Biochemist: The target is a DUF6894 domain-containing protein from Alphaproteobacteria, possibly just one domain of it, and the binder is a nanobody. Each chain is numbered sequentially.

Target: MPRYYFRLTDGKQVFNNHKGIDLAGPAAAREDAVAFARSLAQGAVMPGFNWSGWLVSITDEHGRQVDEVPIDAVG

Starting nanobody: QVQLVESGGGVVQPGRSLRLSCAASGSLDNVLAMGWYRQAPGKQRELVASILVINDATNYADSVKGRFTISRDNSKNTMYLQMNSLKPEDTAVYYCYAADLIESEERALGTKNYWGQGTQVTVSS

Where is the site?

Structural biologist: It is largely hydrophobic, spanning the target's strand residues Phe6, Leu8 and Phe15, helical Phe36, and a loop bearing Val45, Met46 and Phe49. All structures here are modelled, so every binding effect is a prediction.

Biochemist: Each trial edits the baseline, the best nanobody so far. What affinity change is expected from Val31→Gly with Asn113→Gly?

Structural biologist: None to speak of is predicted, so the baseline stays. Val31 in CDR1 only grazes target Phe15, and Asn113 in CDR3 target Ala44, so the glycines probably forfeit little. The binder's Tyr97 also loses its hydrogen bond to the target's Val45 backbone.

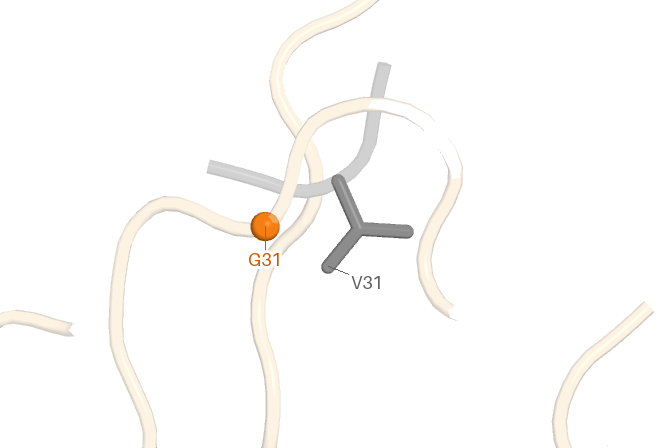
Val31→Gly, with no target residue close enough to draw; close-ups show old side chains in gray, new ones in orange and target residues in blue. The close-ups each come from a single predicted structure, whose polar contacts are dashed; only those that persist from model to model count as bonds in the text.

Biochemist: Would Ile51→Leu with Ile54→Leu, in CDR2, make a stronger or weaker binder?

Structural biologist: Neither; predicted binding is comparable, and the baseline stands. Position 51 still skims target Met46, while 54 keeps target Gln13, Val14 and Phe15 and adds Trp54. Both swaps preserve size and hydrophobicity.

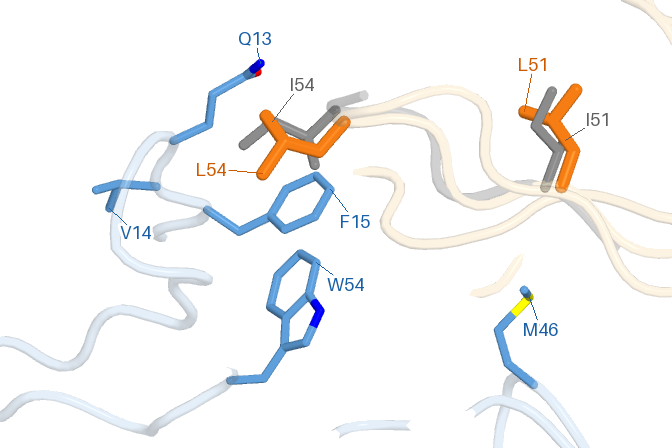
Ile51→Leu and Ile54→Leu beside target Gln13, Val14, Phe15, Met46 and Trp54.

Biochemist: Is Leu101→Ile with Asn113→Ile, in CDR3, tighter or looser than the baseline?

Structural biologist: Tighter, as modelled, and both edits carry forward. Position 101 still rests against target Phe15 and Phe36, and 113 still brushes target Ala44, so the contacts leave the gain unexplained.

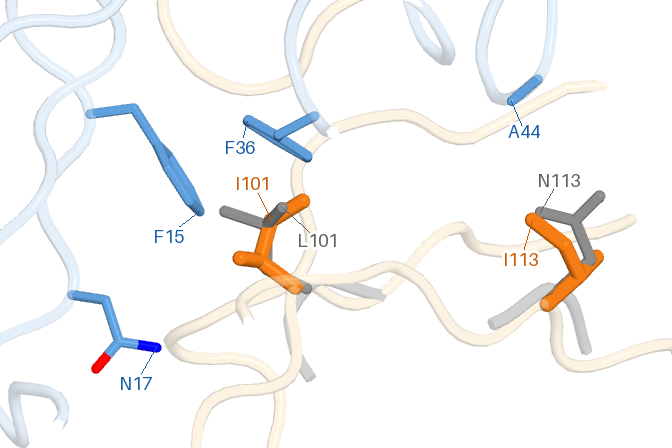
Leu101→Ile and Asn113→Ile beside target Phe15, Phe36 and Ala44.

Biochemist: Before I order Leu52→Gln with Asn59→Tyr, in CDR2, do they hurt binding?

Structural biologist: Yes, predicted binding suffers. Leu52 nestles against target Met46, Phe49 and Trp54, whereas polar glutamine keeps only Phe49. Tyr59 trades a hydrogen bond to the target's Pro47 backbone for contact with its Gly48. Either loss could matter.

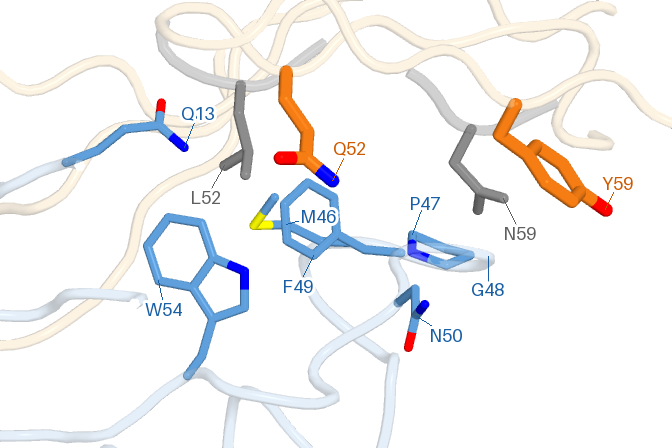
Leu52→Gln and Asn59→Tyr beside target Met46, Pro47, Gly48, Phe49 and Trp54.

Biochemist: Is Asp29→Asn with Asn59→Tyr a stronger binder?

Structural biologist: No, it is predicted to be weaker. Position 29 in CDR1 loses only a faint touch on target Phe15. Tyr59 lies against target Pro47 and Gly48, again without the hydrogen bond, suggesting that ring packing cannot replace the amide's interaction.

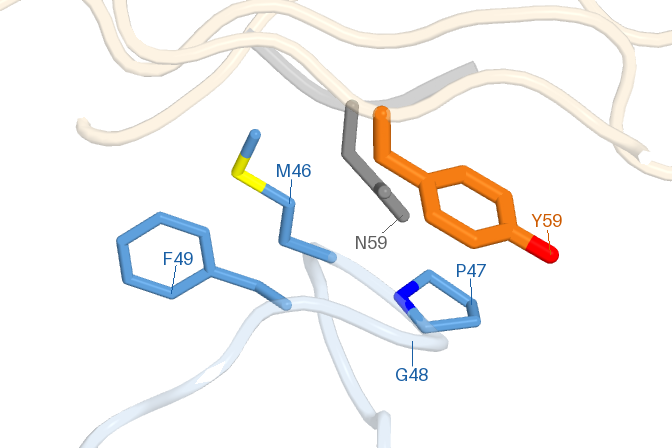
Asn59→Tyr beside target Pro47, Gly48 and Phe49.

Biochemist: What should Glu103→Gln with Leu109→Phe, in CDR3, do to affinity?

Structural biologist: An increase is predicted, making this the baseline. Position 103 moves its hydrogen bond from target Asn17 to the target's Gly20 backbone. Position 109 keeps target Phe6 and Phe36 and exchanges Ile21 for Asn17. A ring plausibly suits those aromatic neighbours, though either edit could be responsible.

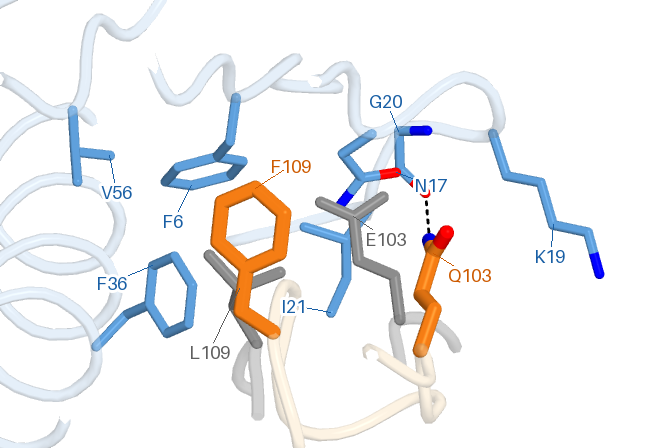
Glu103→Gln and Leu109→Phe beside target Phe6, Asn17, Gly20 and Phe36.

Biochemist: Would you call Asp29→Ser with Gly110→Glu stronger or weaker?

Structural biologist: Stronger, by prediction, and both join the baseline. Ser29 gives up a glancing contact with target Phe15, and position 110 in CDR3 has no steady partner before or after. Binder Ala33 regains its starting contact with target Met46, but the cause of the gain is unclear.

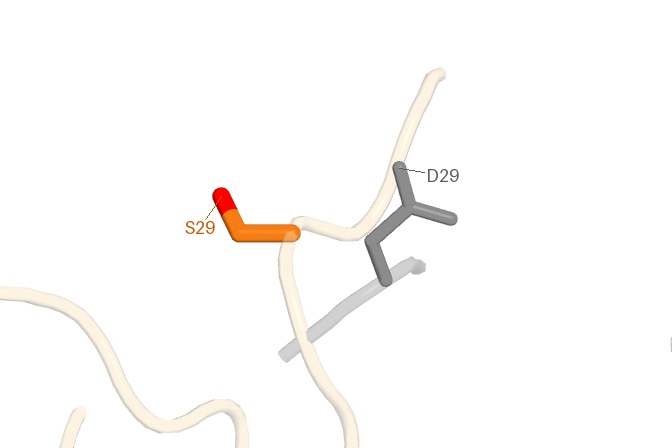
Asp29→Ser, with the old binder laid onto the new pose and no target residue close enough to draw.

Biochemist: Does Asn30→Ala with Phe109→Ile bind more tightly or loosely?

Structural biologist: More loosely, as modelled. Ala30 in CDR1 keeps target Phe15 but loses the hydrogen bond to the target's Asn16 backbone. Ile109 retains target Phe6 and Phe36 but loses Arg7, Phe15, Asn16 and Asn17, perhaps lacking the ring's reach.

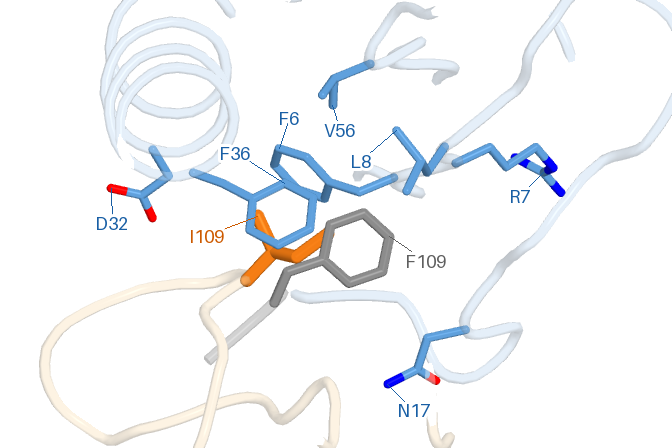
Phe109→Ile beside target Phe6, Arg7, Asn17 and Phe36.

Biochemist: Would Leu52→Pro with Tyr97→Phe hurt binding?

Structural biologist: Yes, predicted binding suffers badly. Proline loses target Trp54 and may distort CDR2. Phe97, in CDR3, lacks the hydroxyl for bonding to the target's Val45 backbone and hardly touches that residue.

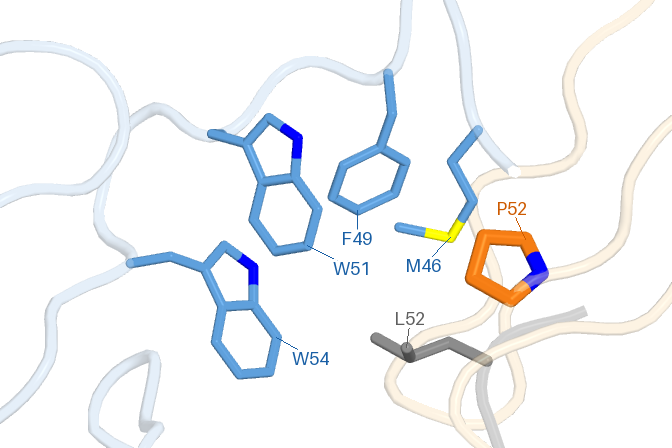
Leu52→Pro beside target Met46, Phe49 and Trp54.

Biochemist: Does Leu32→Ala with Tyr97→Met bind more strongly?

Structural biologist: No, it is expected to be far weaker. Leu32 in CDR1 sits against target Leu8, Phe15 and Val45; alanine merely grazes the latter two, probably leaving a hydrophobic gap. Met97 also loses the hydrogen bond to target Val45.

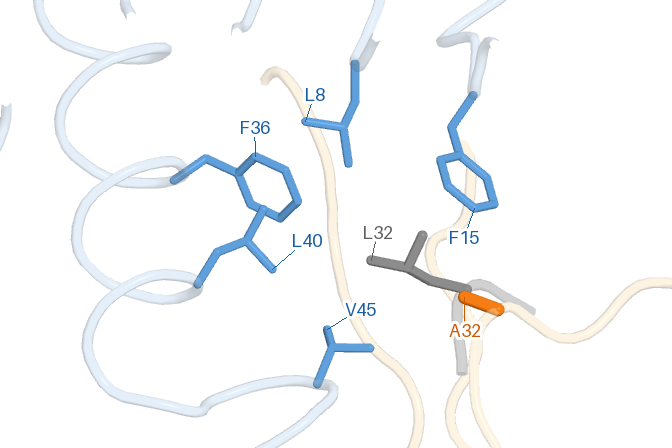
Leu32→Ala beside target Leu8, Phe15 and Val45.

Biochemist: What affinity change do you expect from Tyr97→Val with Ala108→His?

Structural biologist: A large predicted decrease. Val97 contacts target Val45 without hydrogen bonding. Ala108 in CDR3 touches target Phe6 while its backbone bonds to target Asn17 and Asp32. Histidine meets target Ile21 instead, possibly because its bulk displaces the loop.

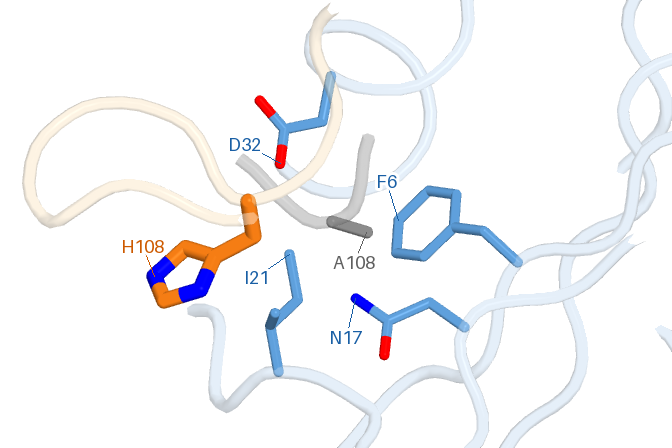
Ala108→His beside target Phe6, Asn17, Ile21 and Asp32.

Biochemist: Would Leu52→Phe with Ser104→Gln be stronger or weaker?

Structural biologist: Much weaker, as computed. Phe52 exchanges target Trp54 for Pro47, and binder Leu32 loses target Leu8 and Val45, suggesting a shifted fit. Position 104 in CDR3 loses only a light touch on target Ile21.

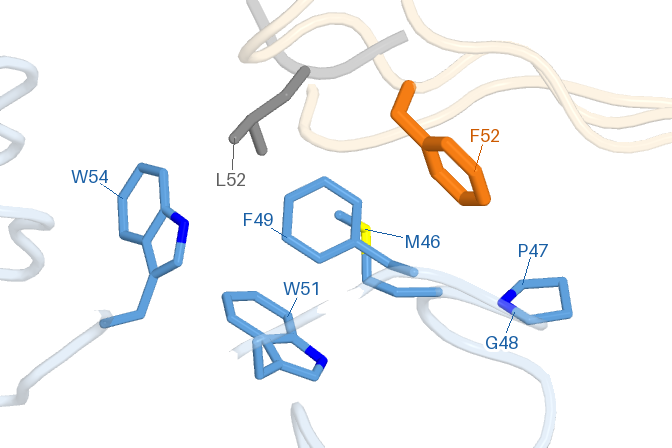
Leu52→Phe beside target Met46, Pro47, Phe49 and Trp54.

Biochemist: Against the baseline, is Leu52→Ile with Thr111→Asn tighter or looser?

Structural biologist: Far looser, by prediction. Ile52 keeps leucine's partners. Position 111 in CDR3 goes from skimming target Phe36 and Val45 to packing against Val45 and hydrogen bonding to target Ser39. Binder Leu32 loses target Val45, but the contacts hardly explain so large a drop.

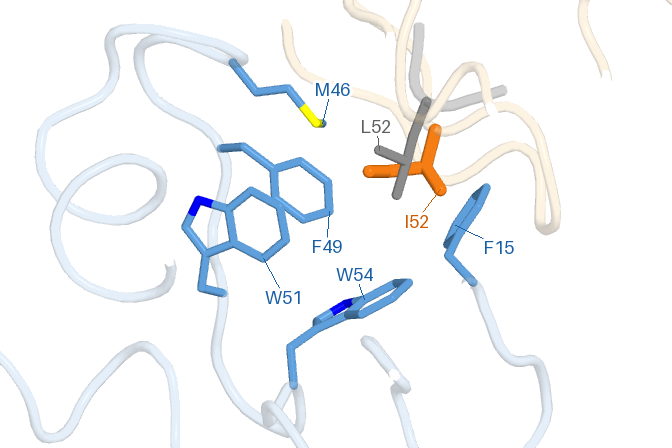
Leu52→Ile beside target Met46, Phe49 and Trp54.

Biochemist: Before Asn30→Ile with Phe109→Gly goes on the order sheet, does it hurt binding?

Structural biologist: Yes, severely, in the prediction. Ile30 keeps target Phe15 but loses the bond to target Asn16. Gly109 only brushes target Phe36 and Ser39, giving up the ring's broad packing and perhaps making CDR3 floppier.

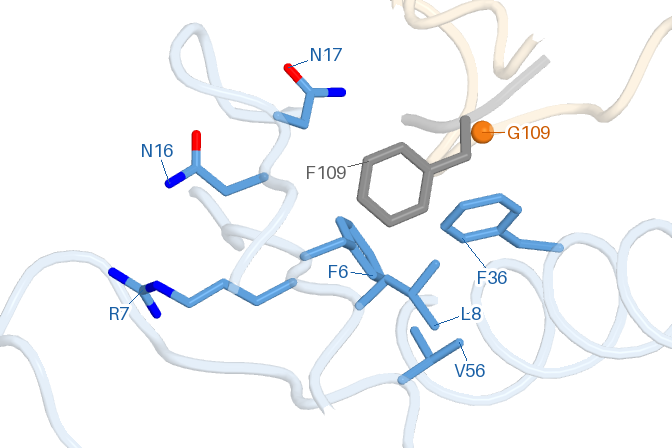
Phe109→Gly beside target Phe6, Arg7, Asn17 and Phe36.

Biochemist: Is Ala33→Phe with Ile54→Tyr a stronger binder?

Structural biologist: No, it is modelled as much weaker. Position 33 in CDR1 extends beyond target Met46 to Val45, Phe49 and Trp51. Tyr54 leaves target Val14 and Phe15 and hydrogen bonds to target Asp10. Binder Leu32 loses target Leu8 and Val45, so the added bulk may disrupt existing packing.

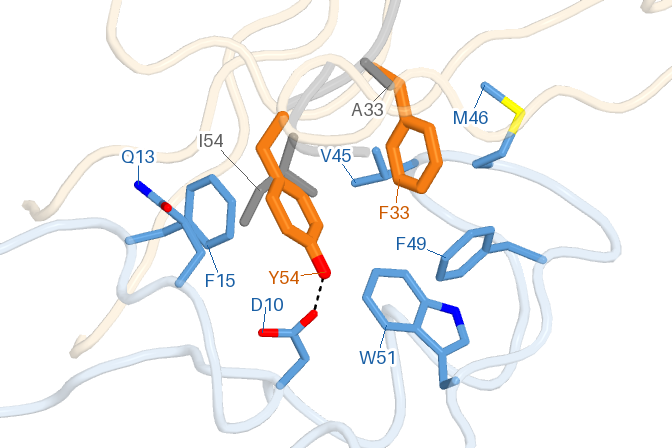
Ala33→Phe and Ile54→Tyr beside target Asp10, Phe15, Met46 and Trp51, with the old binder laid onto the new pose.

Biochemist: How should Ile101→Phe with Ile113→Leu change affinity?

Structural biologist: A large decrease is predicted. Phe101 keeps target Phe15 and Phe36 and adds Asn17, while Leu113 loses a marginal contact with target Ala44. The ring may crowd the site, but the contacts don't establish that.

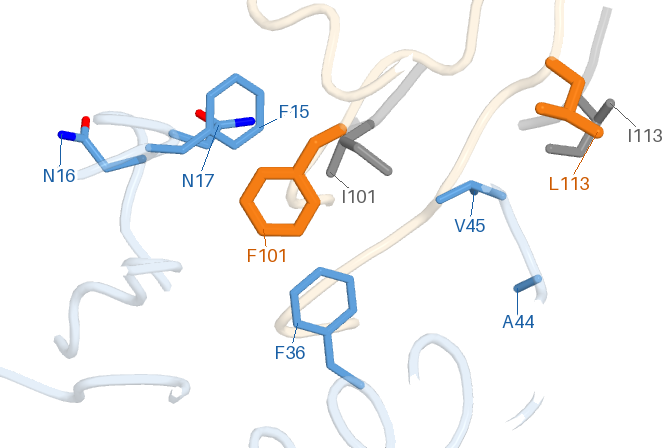
Ile101→Phe and Ile113→Leu beside target Phe15, Asn17, Phe36 and Ala44.

Biochemist: Which design is best overall?

Structural biologist: The one carrying Asp29→Ser, Leu101→Ile, Glu103→Gln, Leu109→Phe, Gly110→Glu and Asn113→Ile. It is predicted to bind far better than the start, with moderate confidence in its interface.

Its sequence: QVQLVESGGGVVQPGRSLRLSCAASGSLSNVLAMGWYRQAPGKQRELVASILVINDATNYADSVKGRFTISRDNSKNTMYLQMNSLKPEDTAVYYCYAADIIQSEERAFETKIYWGQGTQVTVSS

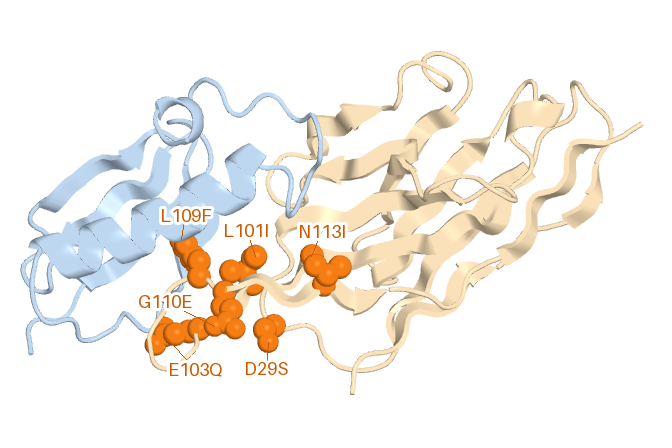
The final complex, with the target pale blue, the binder pale orange and side chains that differ from the start as orange spheres.

Biochemist: What does this target want from a binder?

Structural biologist: The predictions favor closely fitted hydrophobic side chains: binder Leu32 against target Leu8, Phe15 and Val45; binder Leu52 against target Met46, Phe49 and Trp54; and binder Ile101 and Phe109 around target Phe36. Binder position 54 accepts isoleucine or leucine. They also favor hydrogen bonds to the target's backbone from binder Asn30, Asn59, Tyr97 and Gln103, although Tyr97's bond disappears once without apparent cost.

Because the edits come in pairs, individual preferences are inferences. On the binder, the predictions argue against replacing Leu52 or Tyr97, shrinking Leu32 or Phe109, and putting bulky rings at 33, 54, 59, 101 or 108, even when they add contacts.